# Tuning an antibody Fv against a DUF3718 protein

The most distinctive residue of this site is an arginine next to a proline in an exposed loop, offering both a positive charge and a surface to pack against. It belongs to the target, a DUF3718 domain-containing protein from Pseudomonadota.

Target sequence: MVKIIGAALSLVFSIGAQASEFNWGELKRERIELELPLLTIQGSKGLLACAYVDVKTCEKTGEACAIVSGVKTHDDMLQRPVTQVSKAARQLGVETGMSGAQALHILR

Starting Fv: VH: EVQLVESGGDLVKPGGSLKLSCAASGFTFSKYFMSWVRQTPDKRLEWVATILSDSGFKYYPDSVKGRFTISRDNAKNTLYLQMSSLKSEDSAMYYCARMRLTDDDGSEYWGQGTLVTVSA VL: DIVMTQSPSSLTVTAGEKVTMSCTSSQSLDDILDGSLFLTWYQQKPGQPPKVLIYWASTRDSGVPDRFTGSGSGTDFTLTISSVQAEDLAVYYCQNNDPMAPTFGGGTKLELK

The predicted pose of the binder on its target:
């Protein structure tokens, strides 16, 4: 777990309040410590991943993947816009420009 | 043709409130994230708010956080900026902007702006 | 916040001359994983809103003449106009175009004489 912003900051602002209210439920969060963290959040229908994951690979496997960039934590992934979407994820209704949180709503 | 038409700019006193609107047409409004950017009298540009296409997250710089609220109504193709606790440094031309995220998006586009003046 | 610094603050040139203006950022604008460069150049003519010229540091927006060239990476970026024309009278802004915290440079004013 990383806490880049102090707890007092996250308490007083709308951004922090939105992030703290997200229900992870049965979503499976994984983190691998590389030069930048490899971050995934797996739902029952598909995967939200950081840019270590290439959407073209998801195309080949037929998996539903959505990619976000510029993330250091799973909480960051909720707030960043999706920049790449595999065909299977698009068929489920995931679109570029959606927040990671909205994509997870579809993929969970 | 893409159009963004801002309205609601006015002269207000410090501490006052104002709500800006931006009517969008000529594109699928619900596909795009949208921003408000202001230009102060000295011609400096300052970003003031961004809202994602689904309204799921909203982003603000510290200078306006807690005082400004961006919102959108995708059914009405309209973007809003609710401003409160206005200060003289909030005086600016306020632009509504459609933002590009990917190569597949249409070009970034800015409206003509609406003028906000905060003066005693 | 990423501070964007432009130089010079103004330029006066003769039509047909080559113009180069610079933009530096306080932090790298490269996204290492996807190779994106979060640098946008805008042109603002008198009485008009800003208009995108170049996005992702070097990609010309639709309809932008090829005399406009963006280059650079990391923290150092350049806009070049290969042969300035009368309609290029404007202020030019660079921007860190991170969607969650964009910041603008102070602008370079281009005048013709």
């Amino acid at each position: 777990m990383v806490k880049i912003i102090g707890a007092a900051l996250s308490l007083v602002f709308s951004i922090g309040a939105q992030a703290s209210e997200f229900n992870w439920g049965e979503l499976k969060r994984e983190r691998i410590e590389l030069e930048l963290p490899l971050l995934t959040i797996q739902g029952s229908k598909g995967l939200l991943a950081c840019a270590y994951v290439d959407v073209k690979t998801c195309e080949k496997t037929g998996e539903a993947c959505a990619i976000v960039s510029g993330v250091k934590t799973h909480d960051d992934m909720l707030q960043r816009p999706v920049t790449q979407v595999s065909k299977a994820a698009r068929q489920l209704g995931v679109e570029t420009g959606m927040s990671g949180a909205q994509a997870l709503h579809i993929l969970r | 043709e893409v159009q963004l038409v801002e309205s609601g700019g006015d002269l207000v006193k410090p501490g006052g409130s104002l709500k800006l609107s931006c009517a969008a047409s000529g594109f699928t409004f619900s596909k795009y994230f949208m921003s408000w950017v202001r230009q102060t009298p000295d011609k400096r540009l300052e970003w003031v708010a961004t809202i994602l296409s689904d309204s799921g997250f909203k982003y603000y710089p510290d200078s306006v956080k807690g005082r400004f609220t961006i919102s959108r109504d995708n059914a009405k193709n309209t973007l809003y900026l609710q401003m409160s606790s206005l200060k003289s440094e909030d005086s600016a031309m306020y632009y509504c902007a459609r933002m590009r995220l990917t190569d597949d998006d249409g070009s970034e586009y800015w409206g003509q702006g609406t003028l906000v003046t905060v003066s005693a | 916040d990423i501070v964007m610094t432009q130089s010079p603050s103004s330029l006066t040139v003769t039509a047909g001359e080559k113009v180069t203006m610079s933009c530096t950022s306080s932090q790298s604008l490269d996204d290492i994983l996807d190779g994106s460069l979060f640098l946008t150049w805008y042109q603002q003519k008198p009485g008009q809103p800003p208009k995108v010229l170049i996005y992702w540091a070097s990609t010309r927006d639709s309809g932008v003449p090829d005399r406009f060239t963006g280059s650079g990476s990391g923290t150092d970026f350049t806009l070049t106009i290969s042969s300035v024309q009368a309609e290029d009278l404007a202020v030019y802004y660079c921007q860190n175009n991170d969607p969650m915290a964009p910041t603008f440079g102070g602008g370079t004013k281009l005048e013709l004489k």

The structures and binding effects below may look plausible, but all are predictions and none is measured. Numbering runs sequentially along each chain. Each step mutates the parent sequence, meaning the best design so far, and is compared with it.

## Step 1: heavy-chain D54->S + light-chain L33->I + D98->P

Heavy-chain D54 hydrogen-bonds to target S99 and rests against Q102. Light-chain L33 lies on target L36, A51 and Y52, while light-chain D98 forms a salt bridge with that arginine, R80.

The combination is predicted to weaken binding greatly and is dropped. No reliable pose emerges. Proline cannot supply the salt bridge, a plausible cost, but any of the mutations could contribute.

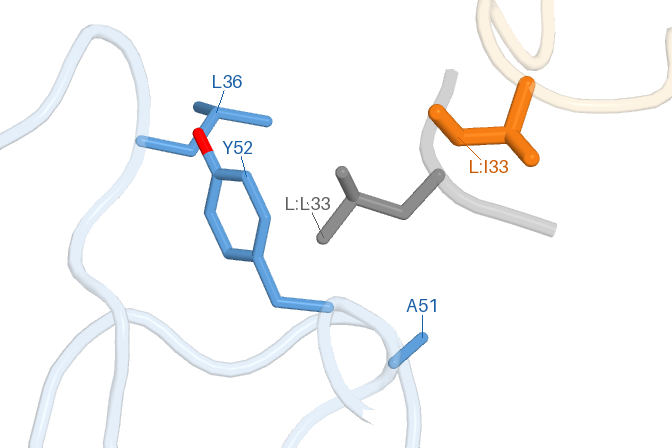
Light-chain L33->I overlaid on the parent pose near target L36, A51 and Y52, with the old side chain gray, the new one orange and target residues blue. Only one of the repeated predictions is pictured each time, with dashes for its possible hydrogen bonds; the text follows the consensus of the predictions, so the two can differ.

## Step 2: heavy-chain S53->E + light-chain D98->Y + P99->D

Heavy-chain S53 hydrogen-bonds to the backbone of target G97. Light-chain D98 pairs with target R80, and its neighbor P99 grazes R80 and P81.

This variant is expected to be a much weaker binder, and its placement is uncertain. Glutamate may be too long for serine's spot, and shifting the light-chain acid along by one position may not preserve the salt bridge.

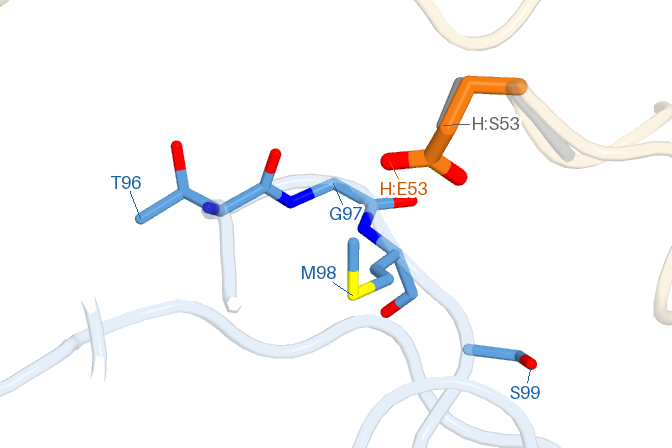
Heavy-chain S53->E overlaid on the parent pose beside target T96, G97, M98 and S99.

## Step 3: heavy-chain L101->V + light-chain L33->F

Heavy-chain L101 sits against target P81 and T83, and light-chain L33 covers target L36, A51 and Y52.

Weaker binding is predicted, so the parent sequence stays. Both replacements remain hydrophobic, which suggests a problem of shape, but without a dependable pose the cause is unresolved.

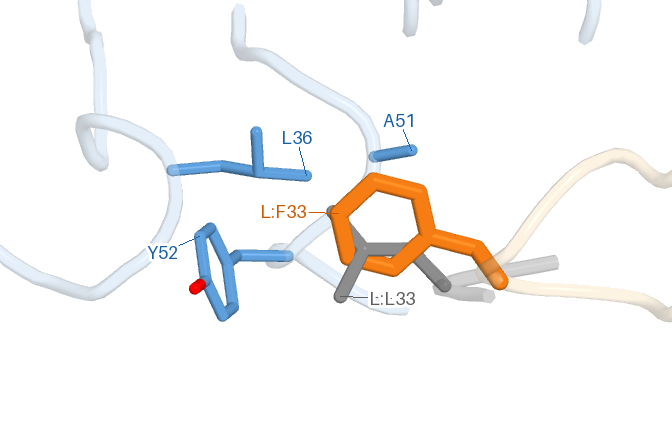
Light-chain L33->F with target L36, A51 and Y52.

## Step 4: heavy-chain L52->M + Y59->F + light-chain D98->N

Heavy-chain L52 contacts target P81 and S99, and heavy-chain Y59 leans on target Q79 and hydrogen-bonds to its backbone. Light-chain D98 supplies the charge opposite R80.

These mutations are predicted to weaken binding sharply, leaving no trustworthy pose. Though conservative on paper, they remove a hydroxyl and a charge that both have partners. Every variant lacking D98 has fared badly, although always with other mutations present.

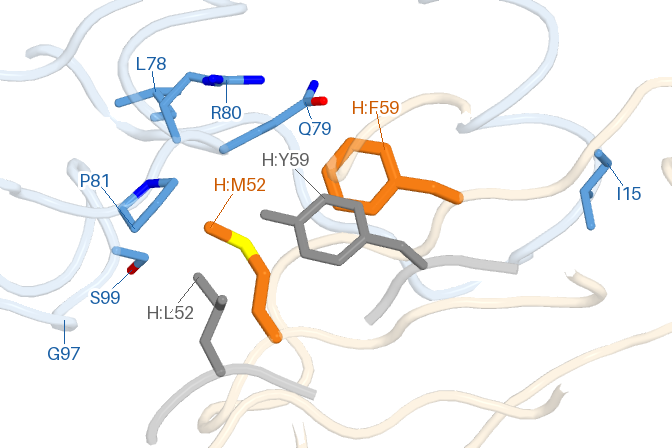
Heavy-chain L52->M + Y59->F near target L78, Q79, R80, P81 and S99.

## Step 5: heavy-chain F33->V + D105->Q

Neither heavy-chain F33, in CDR-H1, nor D105, in CDR-H3, has a lasting target contact.

The result is expected to be a stronger binder and becomes the parent sequence. V33 now packs against target G97, and Q105 brushes T96. Heavy-chain S53 gains backbone hydrogen bonds with target G97 and M98, while heavy-chain L101 loses its packing against T83. The smaller valine may let the glycine-containing loop settle closer, though the two mutations cannot be credited separately.

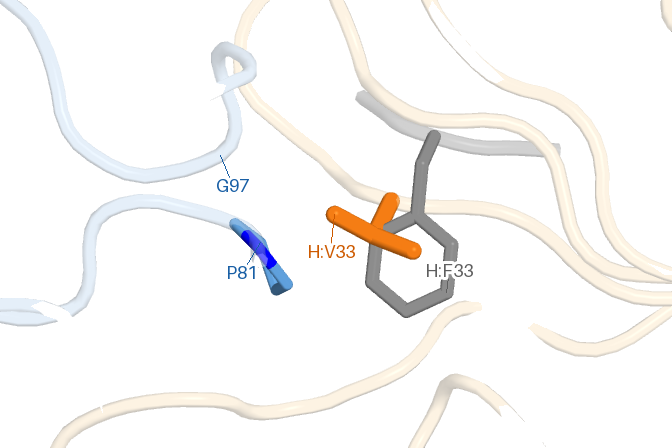
Heavy-chain F33->V beside target P81 and G97.

## Step 6: heavy-chain L52->F + S53->N + light-chain L33->F

Heavy-chain L52 rests on target P81 and S99, and S53 bonds to the backbone of G97 and M98. Light-chain L33 contacts target A51 and Y52.

A far weaker binder is expected, and the set is discarded. Heavy-chain F52 adds contact with target R80, and light-chain F33 reaches L36. However, N53 trades serine's hydrogen bonds for one to the T96 backbone, and heavy-chain D54 loses its hold on M98 and the S99 backbone. Extra bulk probably disturbs the close fit of CDR-H2.

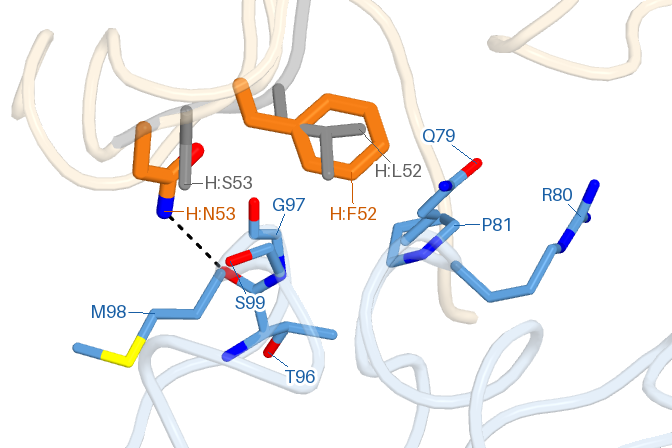
Heavy-chain L52->F + S53->N among target R80, P81, T96, G97, M98 and S99.

## Step 7: heavy-chain G56->L

Heavy-chain G56, in CDR-H2, makes no persistent target contact.

Leucine here is predicted to strengthen binding and is carried forward. It lies against target F13 and Q102, and heavy-chain D54 gains packing against S99. The likely benefit is added nonpolar contact at the edge of the site, with the hydrogen-bonding residues left in place.

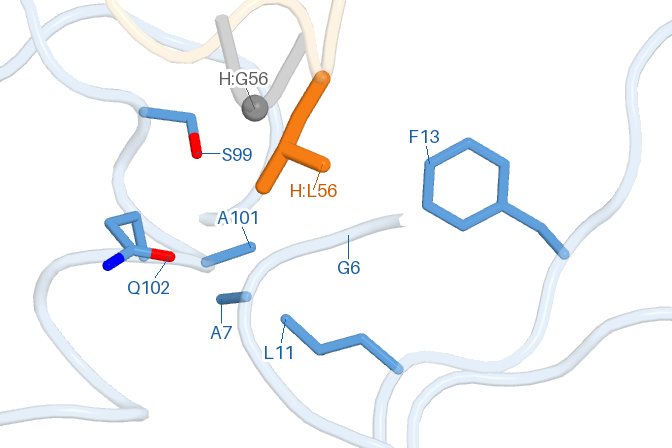
Heavy-chain G56->L near target F13, S99, A101 and Q102.

## Step 8: light-chain D34->N

In the current parent sequence, light-chain D34 only skims target A51, S69 and Q84.

Predicted binding is essentially unchanged, so the mutation is not kept. N34 does hydrogen-bond to target Q84, but a bond at an exposed edge may simply replace one to water.

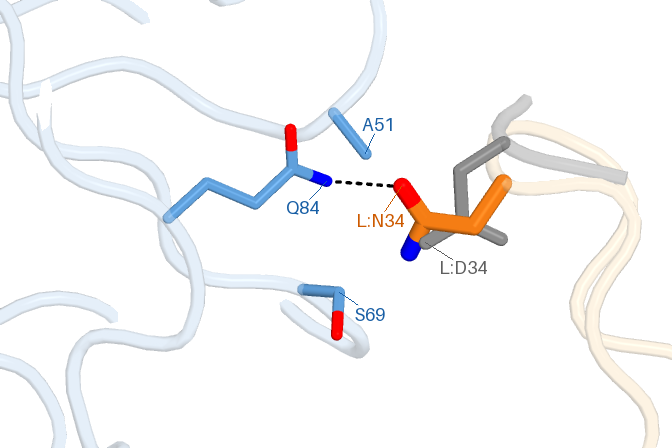
Light-chain D34->N with target A51, S69 and Q84.

## Step 9: heavy-chain T102->S + light-chain L33->Y + D34->H

Heavy-chain T102 lightly touches target T83 and T96. Light-chain L33 covers target L36, A51 and Y52, while D34 grazes A51, S69 and Q84.

Together they are predicted to strengthen binding, giving a new parent sequence. The pose shifts: Y33 moves onto target G70, and H34 nestles against L36, C50, A51, Y52 and V71, hydrogen-bonding to the P37 backbone. S102 stays marginal, heavy-chain Q105 swaps a hydrogen bond to T96 for packing, and light-chain P99 settles on P81.

Histidine's ring can cover a largely nonpolar patch while still bonding to backbone. That is an attractive explanation, though no variant isolates it.

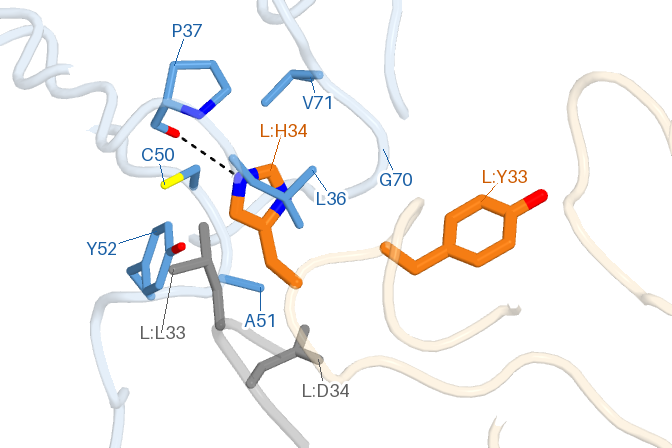
Light-chain L33->Y + D34->H near target L36, P37, C50, A51, Y52, G70 and V71, with the old binder overlaid on the new pose.

## Step 10: heavy-chain L52->H + D54->Q + light-chain Y33->F

Heavy-chain L52 lies on target P81 and S99. D54 hydrogen-bonds to the side chain and backbone of S99 and contacts M98 and Q102. Light-chain Y33 rests on target G70.

The variant is expected to be a much weaker binder and is set aside. No convincing pose is found, but a polar ring at 52 and a longer, neutral residue at 54 could both upset CDR-H2.

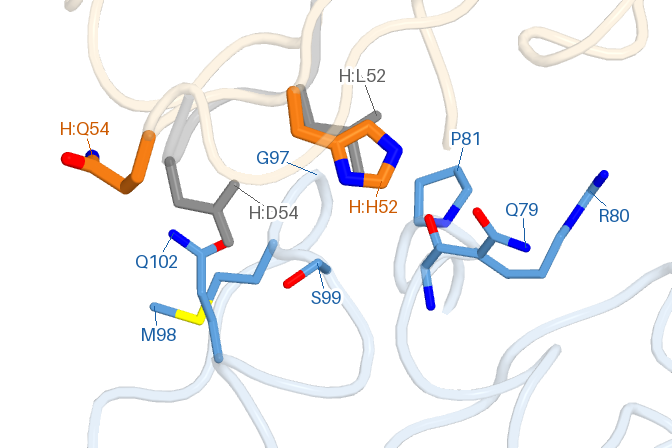
Heavy-chain L52->H + D54->Q near target P81, M98, S99 and Q102.

## Step 11: light-chain A101->S

Light-chain A101, in CDR-L3, has no regular contact with the target.

Binding is predicted to stay about level, and alanine remains. Serine finds no target partner either, which probably explains the indifference.

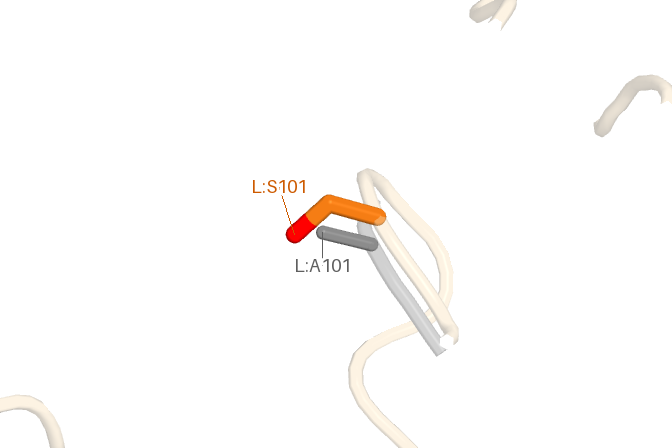
Light-chain A101->S, with no target residue close enough to draw.

## Step 12: heavy-chain L101->Y + light-chain S36->A

Heavy-chain L101 packs against target P81, and light-chain S36 brushes target A51 and S69.

This pair is predicted to weaken binding and is not adopted. Y101 leaves P81 and merely grazes T83, while light-chain A36 retains a faint touch on S69. Heavy-chain S102 gains contacts with T96 and the T83 backbone, and light-chain F38 with S69, but heavy-chain Q105 stops packing against T96. Tyrosine may be too large for this spot, although the alanine could also matter.

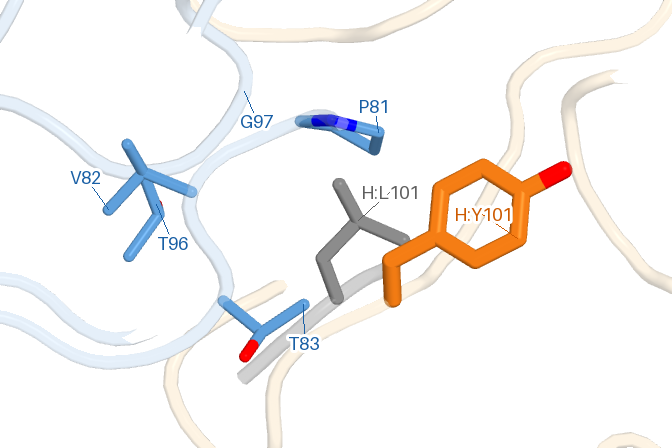
Heavy-chain L101->Y among target P81, V82, T83, T96 and G97.

## Step 13: heavy-chain L101->V + light-chain I32->P + Y33->L

Heavy-chain L101 sits on target P81. Light-chain I32 skims target L36 and G70, and Y33 lies against G70.

The variant is expected to be neither a stronger nor a weaker binder, so the parent sequence stands. V101 makes only light contacts, and P32 has no steady ones. L33 returns to target L36, A51 and Y52, while light-chain H34 loses L36 and its P37 bond. Heavy-chain S102 and Q105 gain hydrogen bonds to the T83 backbone and T96, respectively, so gains and losses may cancel.

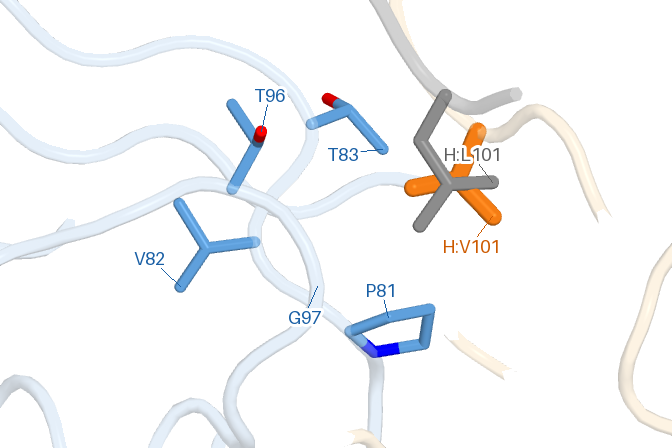
Heavy-chain L101->V beside target P81, V82, T83, T96 and G97.

## Step 14: heavy-chain L101->V + S107->G

Heavy-chain L101 again starts against target P81, while S107 has no stable target contact.

Little change in binding is predicted, and neither mutation is kept. V101 grazes target P81, V82, T83 and G97, and G107 stays clear. The S102 and Q105 hydrogen bonds reappear, while light-chain Y33 loses G70 and H34 loses its P37 bond. Valine seems tolerated, which points tentatively to light-chain L33->F as the trouble in step 3.

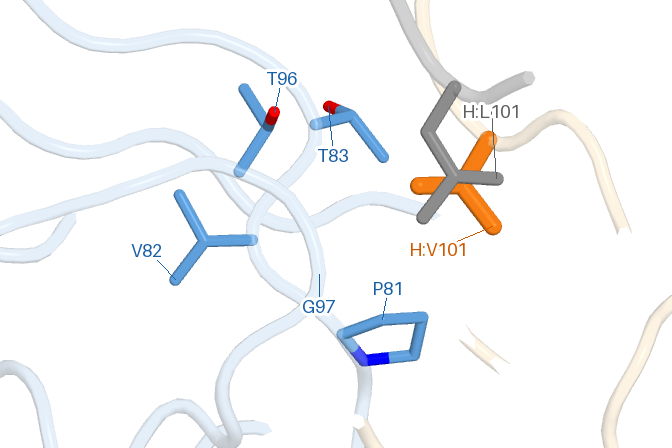
Heavy-chain L101->V with target P81, V82, T83, T96 and G97.

## What this target wants from a binder

The best design comes from step 9 and carries heavy-chain F33->V + G56->L + T102->S + D105->Q and light-chain L33->Y + D34->H. Its modelled interface is confident, and it is expected to be a much stronger binder than the starting Fv.

Final Fv: VH: EVQLVESGGDLVKPGGSLKLSCAASGFTFSKYVMSWVRQTPDKRLEWVATILSDSLFKYYPDSVKGRFTISRDNAKNTLYLQMSSLKSEDSAMYYCARMRLSDDQGSEYWGQGTLVTVSA VL: DIVMTQSPSSLTVTAGEKVTMSCTSSQSLDDIYHGSLFLTWYQQKPGQPPKVLIYWASTRDSGVPDRFTGSGSGTDFTLTISSVQAEDLAVYYCQNNDPMAPTFGGGTKLELK

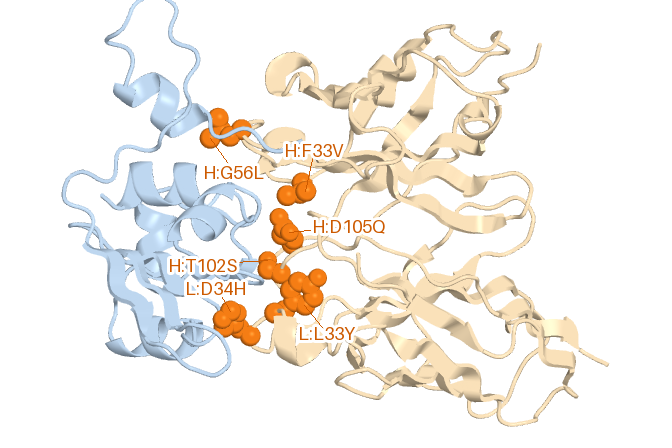
The final complex, with the target pale blue, the binder pale orange and side chains that differ from the start as orange spheres.

Around target Q79, R80 and P81, the predictions favor an acid at light-chain 98, with light-chain P99 and M100 packing alongside. Heavy-chain L52 and F57 add nonpolar contact, Y59 bonds to the Q79 backbone, and heavy-chain 101 suits leucine or valine.

Along target E95 to S99, they favor a close fit: compact heavy-chain V33, short hydrogen-bonding S53 and D54, Q105 against T96, and K31 forming a salt bridge with E95. Leucine is preferred to glycine at heavy-chain 56, although its contacts are not among the steady ones in the final model.

On the target's L36, A51 and Y52 patch, the favored arrangement is light-chain H34, with tyrosine or leucine at light-chain 33.

The predictions argue against removing the light-chain D98 charge, replacing heavy-chain 52 to 54, or placing phenylalanine at light-chain 33 or tyrosine at heavy-chain 101. All of those were tested only in combination, so treat them as cautions about positions whose individual effects remain uncertain.